# Designing a minibinder against Enterococcus TrmO

Target, the tRNA (N6-threonylcarbamoyladenosine(37)-N6)-methyltransferase TrmO from Enterococcus, possibly a single domain: MKVTSIGTVRQEGDKAVITLIPEVKEGLKGLKDFSHVKVLYWFDQLDIPELRKQVIQEKPYVHGPEELGVFATRGPVRPNPIAVSIAEILAIDEVAGTIEVIYIDAESGSPVLDLKPYTPSSDIIETYHTPEWCRHWPQSYEASGAFDWSAEFNFPS

Starting binder, 64 residues: RRNIELRKKLRKEIKEYVKELQEVLEELKKADDDGDSDSEESEELKEKFKELKKEIFNASPFFN

Backbone model:
Amino acid sequence: MKVTSIGTVRQEGDKAVITLIPEVKEGLKGLKDFSHVKVLYWFDQLDIPELRKQVIQEKPYVHGPEELGVFATRGPVRPNPIAVSIAEILAIDEVAGTIEVIYIDAESGSPVLDLKPYTPSSDIIETYHTPEWCRHWPQSYEASGAFDWSAEFNFPS
Amino acid sequence: RRNIELRKKLRKEIKEYVKELQEVLEELKKADDDGDSDSEESEELKEKFKELKKEIFNASPFFN
Repeated sequence: MKVTSIGTVRQEGDKAVITLIPEVKEGLKGLKDFSHVKVLYWFDQLDIPELRKQVIQEKPYVHGPEELGVFATRGPVRPNPIAVSIAEILAIDEVAGTIEVIYIDAESGSPVLDLKPYTPSSDIIETYHTPEWCRHWPQSYEASGAFDWSAEFNFPS
Repeated sequence: RRNIELRKKLRKEIKEYVKELQEVLEELKKADDDGDSDSEESEELKEKFKELKKEIFNASPFFN
């Protein structure tokens, strides 16, 4: 199986721009009518064989268990360092092949793997449950911005 | 906004840890090529490698 980059992220001041390769920019047709896009990108700086072998993480969260499997985390140290972020679309230029977003938590130069529109049908689960150690976490992306995440991380140093 | 600054700080720390990790890996490869993989220096490098992996994990538990 082989995945190739369809573009890159560039951080530009207070916003970010995703630039697609010419071969796929026609895929932007219709995306401008959505307010949000799911961006799948690659943590290329953590694409290191020794890190990609890690499947267990030692106590990543202060209130969490002593060990968690990486699939129960959203961290970049994992077999395939794929990131998934929801980003608010500011503008799309179908001719240039660019998507301007308010914010995406990606290093400038990060390869983009795929884009999917945010839709309630696919992206909202109304009845769910989570482990007790994260039950106090915000219940929406918007509320997450005001939460003190620094109090949740277990910083060993 | 506070979380944006925290994420930037952690991302910078991850970059620094990754650089150090890659240096340790190069030294471990050199020791293995020279047949010194069981030396005291090589064992210290292995412990440092384990510590760096933990630092990288804990700097990035929720990002994406």

The site consisted largely of target loops. It included an aromatic stretch (Trp149, Phe153 and Phe155, followed by Pro156), an acidic patch (Asp105 and Glu107), and a mixed surface running from Ile48 to Tyr61, near Val77. The binder met it with two helices and a short C-terminal tail.

All structures and outcomes here were computed, and none was tested by experiment. Each variant was compared with the parent, meaning the best design up to that point.

## Where the helices meet the target

N58Q tied with the starting design by the score. In helix 2, binder Asn58 had hydrogen-bonded to the backbone of target Asn154 and touched Pro156. The longer glutamine gave up that bond and lay against target Phe155 and Pro156, suggesting that the bond was replaceable. The mutation was not kept.

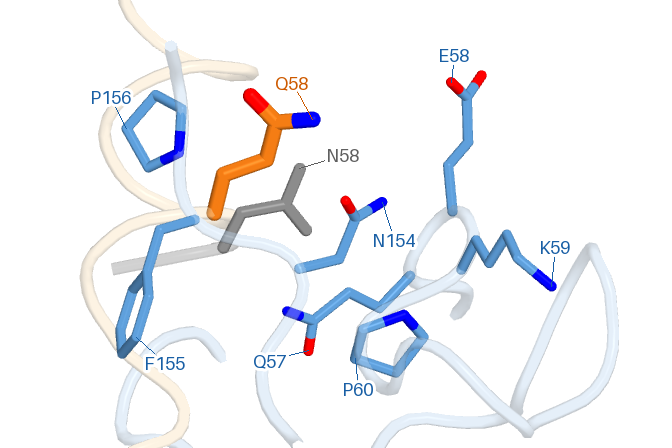
N58Q near target Asn154, Phe155 and Pro156, with the old side chain gray, the new one orange and target residues blue. Each close-up shows one of several predicted models, with close polar atoms joined by dashes; the text follows the consensus of the predictions, so the two can differ.

L10M+L25N, both in helix 1, also scored level with the parent and was set aside. Methionine preserved binder Leu10's nonpolar contact with target Phe153 and Phe155. Binder Asn25 hydrogen-bonded to target Glu50, which the leucine had simply rested against, but the pair brought no net gain.

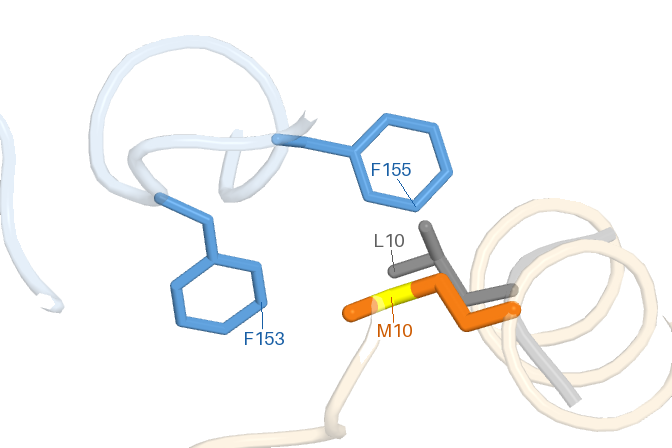
L10M beside target Phe153 and Phe155.

With L25I+E55D, the score was essentially unchanged, and the parent stayed. Binder Ile25 still touched target Glu50, and the shortened acid at binder position 55 still reached target Pro156. These conservative mutations kept both their chemistry and their partners.

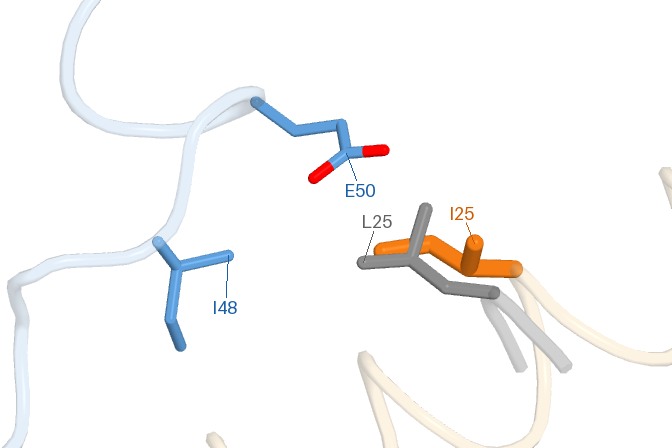
L25I beside target Ile48 and Glu50.

F57Y was neither superior nor inferior and was dropped. Binder Phe57 had contacted target Gln54, Gln57, Val70 and Val77, with its backbone hydrogen-bonded to Gln57. Tyrosine retained only the Gln54 and Val77 contacts, and its hydroxyl found no partner. The score apparently did not depend on the lost interactions.

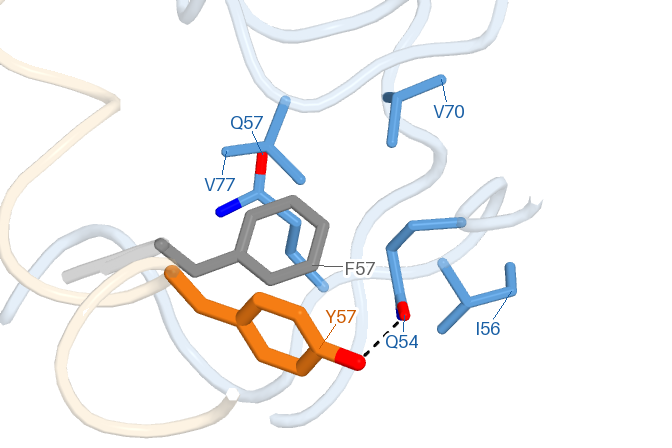
F57Y among target Gln54, Gln57, Val70 and Val77.

## The binder's C-terminal end and its neighbors

R11Y+F62M was inferior by the score and was discarded. Binder Arg11 in helix 1 had formed salt bridges with target Asp105 and Glu107, while Phe62 in the tail had lain against target Trp149 and Phe153. The variant could not be placed reliably on the target, so its contacts were unknown and neither mutation could be singled out.

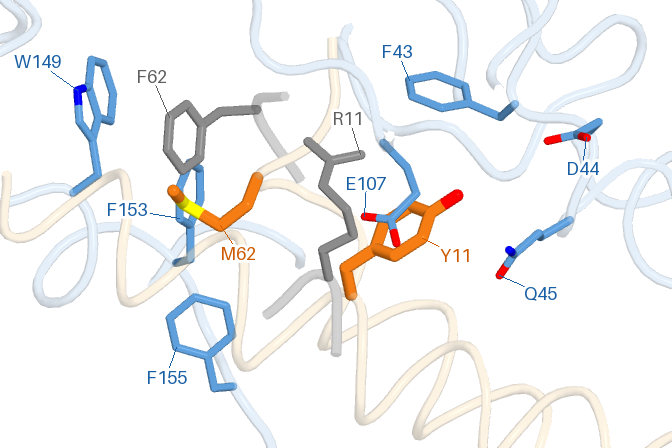
R11Y+F62M with target Phe43, Glu107, Trp149, Phe153 and Phe155.

F63Y made no real difference to the score and was not adopted. Binder Phe63 had touched target Asp105, and tyrosine reached target Phe43 and Pro76 as well. The tail evidently had room for the hydroxyl, although broader contact did not mean a better design.

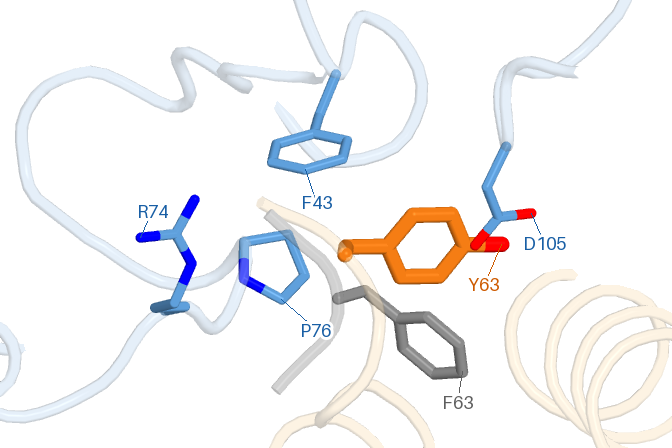
F63Y near target Phe43, Pro76 and Asp105.

P61I proved far superior by the score and became the parent. Binder Pro61, at the end of helix 2, had touched target Tyr61 and Phe153. Isoleucine kept these partners and extended to target Pro60 and Thr73. Its branched, nonpolar side chain probably filled this recess better, and replacing proline also restored a backbone NH. Elsewhere, binder Tyr17 and Val18 now met target Pro156 and Ile48, respectively, while some contacts near the binder's N-terminus loosened.

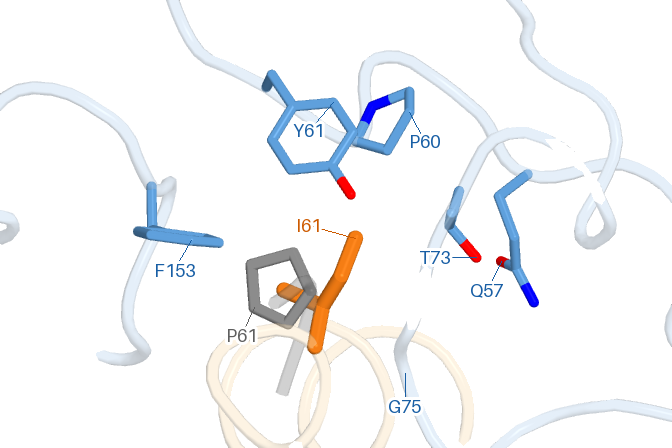
P61I among target Pro60, Tyr61, Thr73 and Phe153.

I61W+F62M was far inferior to this new parent and was rejected. Binder Trp61 lost target Tyr61 and Thr73, lying instead against Gln57, Pro60, Phe153 and Asn154 and hydrogen-bonding to the Asn154 backbone. Binder Met62 kept the phenylalanine's partners, target Trp149, Phe153 and Phe155. The indole may have been too bulky for the recess, but F62M had now appeared in two inferior variants and could have contributed.

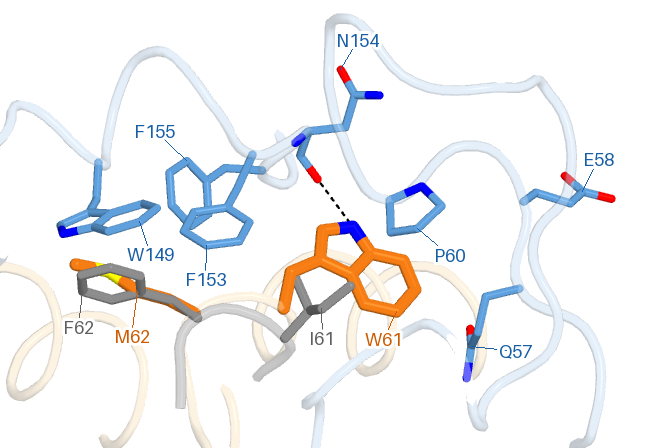
I61W+F62M with target Gln57, Pro60, Trp149, Phe153, Asn154 and Phe155.

## Around the acidic patch and the aromatic stretch

R11M matched the parent's score and was not retained. In this parent, binder Arg11 touched target Phe43, Ala106 and Glu107 and hydrogen-bonded to Gln45 and the Asp105 backbone. Methionine kept only the nonpolar-type contacts with Phe43 and Glu107. A long, neutral side chain therefore seemed an adequate substitute for the positive charge.

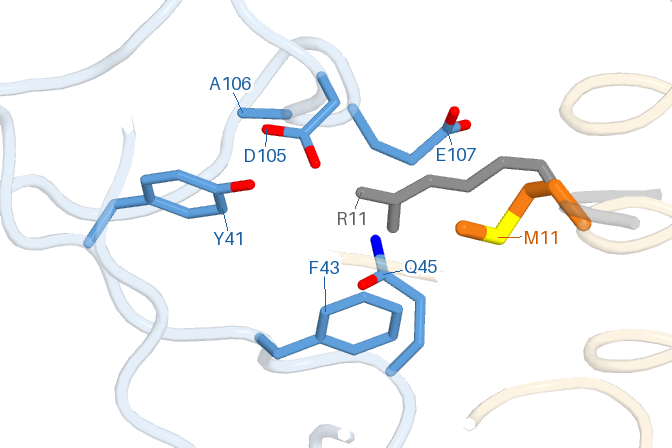
R11M near target Phe43, Gln45, Asp105 and Glu107.

Y17Q came out far inferior by the score and was abandoned. Binder Tyr17 in helix 1 had rested on target Pro156, whereas glutamine hardly reached it. Aromatic rings stack well against proline, so losing this contact plausibly mattered. Binder Ile56 also parted from target Leu46, hinting at a wider shift.

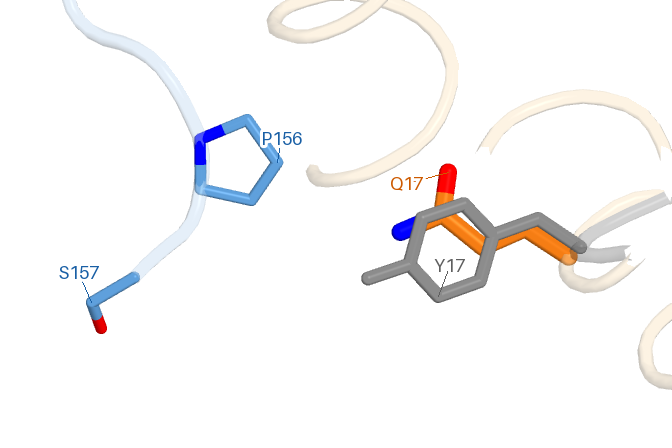
Y17Q beside target Pro156 and Ser157.

The score rated K53N+F62W inferior, leaving the parent in place. Binder Asn53 kept the lysine's contact with target Leu51 and added Gln54. Binder Trp62 met the same target aromatics as Phe62, while binder Arg11 drew away from target Phe43 and Ala106. These contacts did not clearly explain the decline or assign it to either mutation.

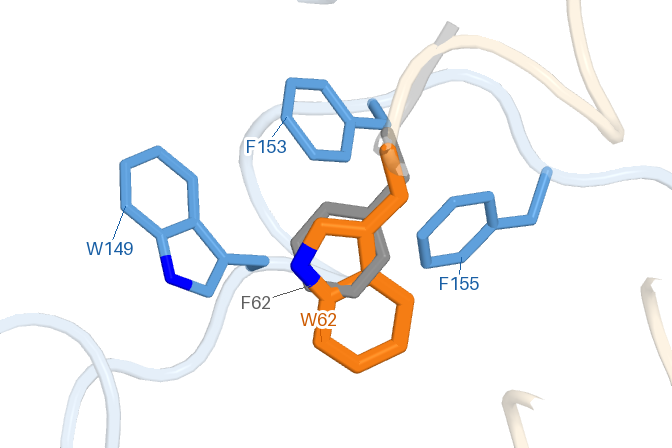
F62W against target Trp149, Phe153 and Phe155.

F63Y+N64S was far inferior and went no further. Binder Tyr63 still touched target Phe43 and Asp105, and Ser64 preserved the asparagine's backbone hydrogen bond to target Val84, so the local contacts offered no explanation. F63Y alone had been neutral, which cast suspicion on N64S, though that comparison had used an earlier parent.

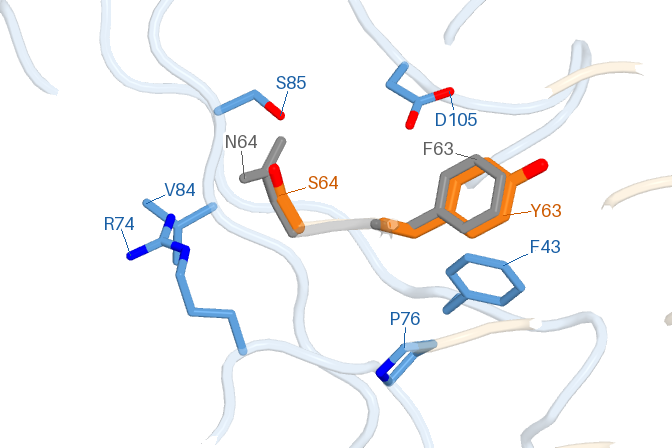
F63Y+N64S near target Phe43, Val84, Ser85 and Asp105.

R11P+K54D fell far below the parent by the score and was discarded. Binder Arg11 had engaged the target's acidic patch, and Lys54 had hydrogen-bonded to the backbone of target Glu58. No trustworthy placement emerged for the variant. Proline could have disrupted helix 1, and aspartate could have been repelled by Glu58, but these possibilities were not separated.

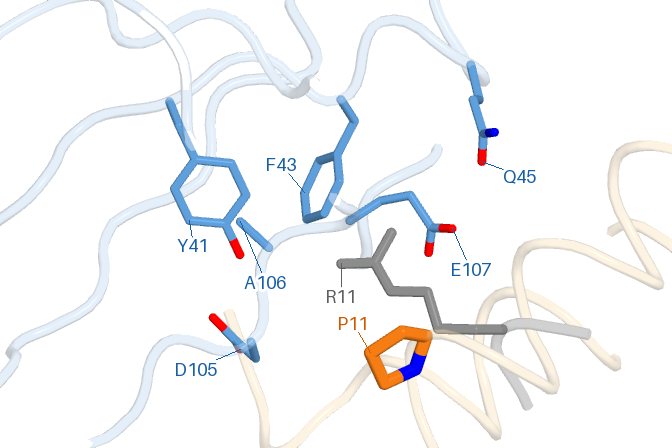
R11P near target Phe43, Gln45, Asp105 and Glu107.

R11E alone was likewise far inferior and was not kept. Binder Glu11 touched only target Glu107, losing the arginine's hydrogen bonds and its contacts with Phe43 and Ala106. Since neutral methionine had been tolerated, the likely problem was a negative charge beside target Asp105 and Glu107.

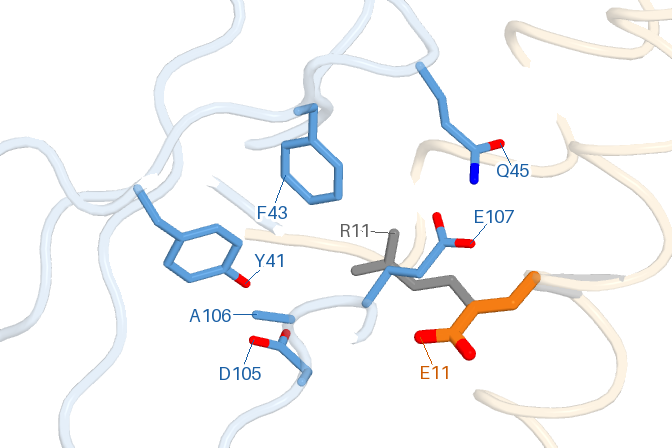
R11E facing target Asp105 and Glu107, with Phe43 and Gln45 nearby.

## The faces of the two helices

R1G+F57M was superior by the score and took over as parent. Binder position 1 made no persistent target contact before or after. Binder Phe57 had been touching target Gln57, Pro60 and Val77. Methionine exchanged Pro60 for Gln54, and its backbone hydrogen-bonded to target Gln57. Salt bridges also formed from binder Arg11 to target Asp105 and from binder Lys54 to target Glu58. A flexible side chain may have let helix 2 settle better, although R1G could have helped indirectly.

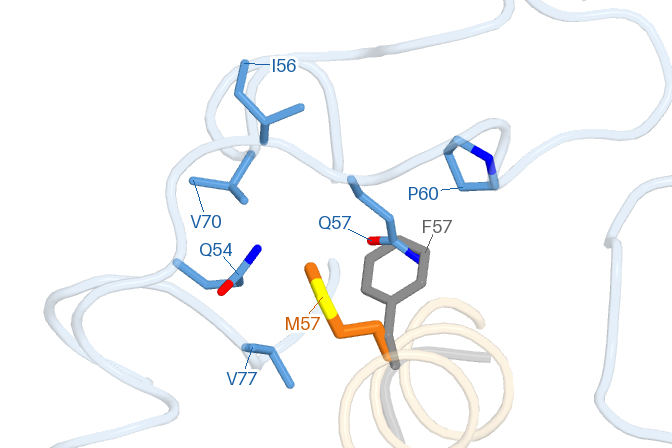
F57M among target Gln54, Gln57, Pro60 and Val77.

R11F+F62Y scored on a par with that parent and was passed over. Binder Phe11 traded the arginine's salt bridges for contact with target Phe43 and Gln45, while still touching Glu107. Binder Tyr62 stayed against target Trp149, Phe153 and Phe155. As with R11M, nonpolar contact seemed able to replace polar interactions. An aromatic ring at position 11 was thus acceptable in this combination, so ring size alone was unlikely to explain the R11Y+F62M result.

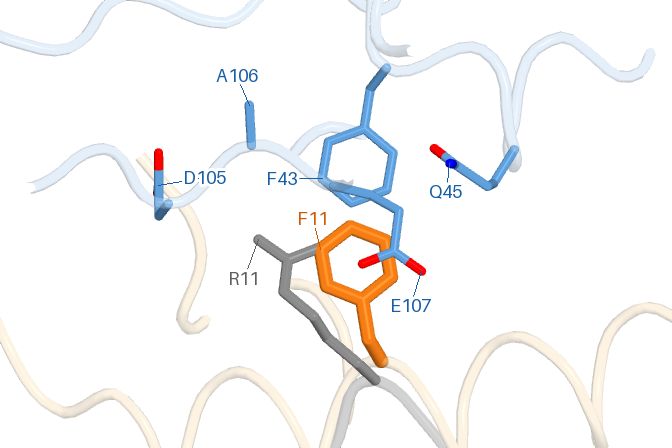
R11F near target Phe43, Gln45, Asp105 and Glu107.

I14S+E55L turned out inferior by the score and was dropped. Binder Ile14 had only grazed target Phe43 and Leu46, and serine grazed Leu46 alone. Binder Leu55 made fuller contact with target Pro156 than the glutamate had, but binder Lys15, Ile56 and Phe63 lost target contacts. Ile14 may have supported the binder's own fold, though neither mutation was tried alone.

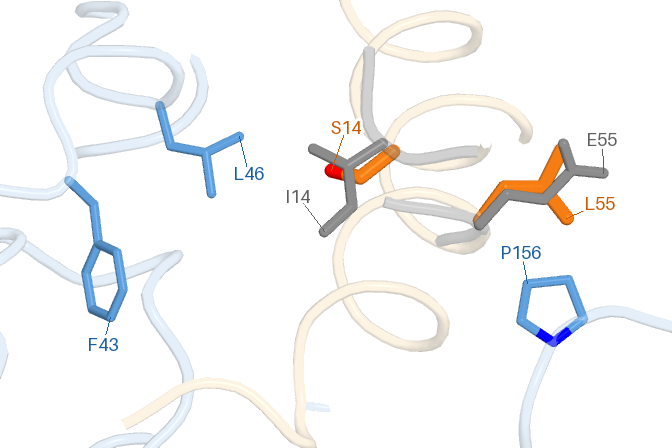
I14S+E55L with target Phe43, Leu46 and Pro156.

K53I+N58A was superior by the score and was carried forward. Binder Ile53 kept the lysine's contacts with target Leu51 and Gln54 but gave up its hydrogen bond to Gln54. Binder Ala58 touched target Phe155 and Pro156, as the asparagine had. Nonpolar side chains may have suited these partly nonpolar surfaces, and alanine favors a helix, but the credit belonged to the pair.

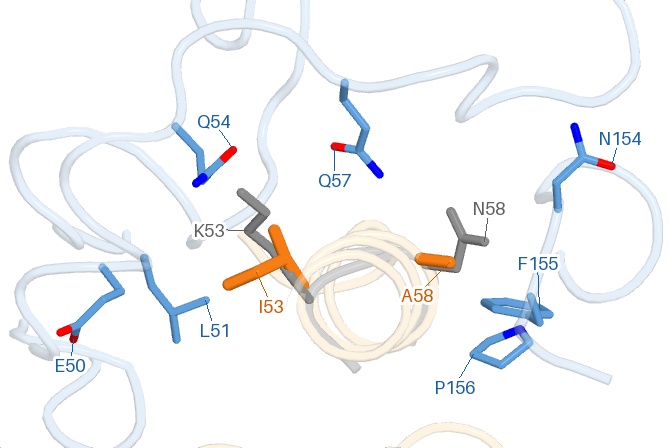
K53I+N58A with target Leu51, Gln54, Phe155 and Pro156.

## What this target wants from a binder

The best design overall combined R1G+K53I+F57M+N58A+P61I. It was far superior to the start by the score, and its interface was predicted with confidence.

Final binder: GRNIELRKKLRKEIKEYVKELQEVLEELKKADDDGDSDSEESEELKEKFKELIKEIMAASIFFN

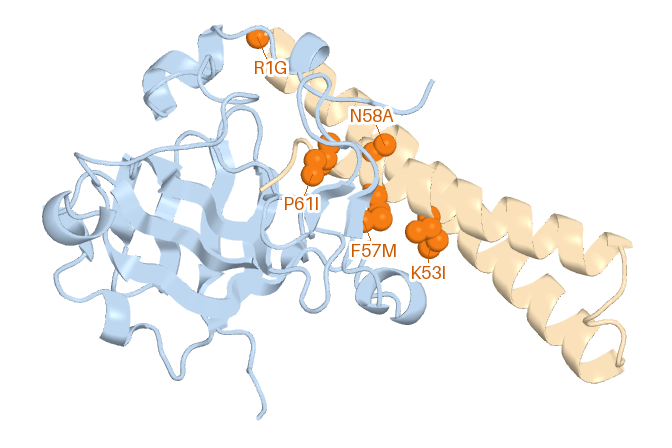
The whole final complex, with the target pale blue, the binder pale orange and side chains that differ from the start shown as orange spheres.

The predictions most clearly favored isoleucine at binder position 61, in the recess formed by target Pro60, Tyr61, Thr73 and Phe153, and tyrosine at binder position 17, against target Pro156. Along helix 2 they favored nonpolar residues, each introduced as part of a pair: Ile53 by target Leu51, Met57 by target Val77, and Ala58 by target Phe155 and Pro156.

Binder Phe62 covered the target's aromatic stretch, and tyrosine there was tolerated alongside R11F. At the acidic patch, binder Arg7, Arg11 and Lys15 supplied complementary charge, although position 11 also accepted methionine or, with F62Y, phenylalanine. The backbone of binder Asn64 tied the tail to target Val84.

The predictions argued most directly against an acid at binder position 11 and against replacing Tyr17 with glutamine. Paired mutations gave less specific warnings about proline or tyrosine at 11, serine at 14 or 64, asparagine at 53, aspartate at 54, leucine at 55, tryptophan at 61, and methionine or tryptophan at 62. Overall, they favored well-fitted nonpolar side chains, with no negative charge facing the target's acidic patch.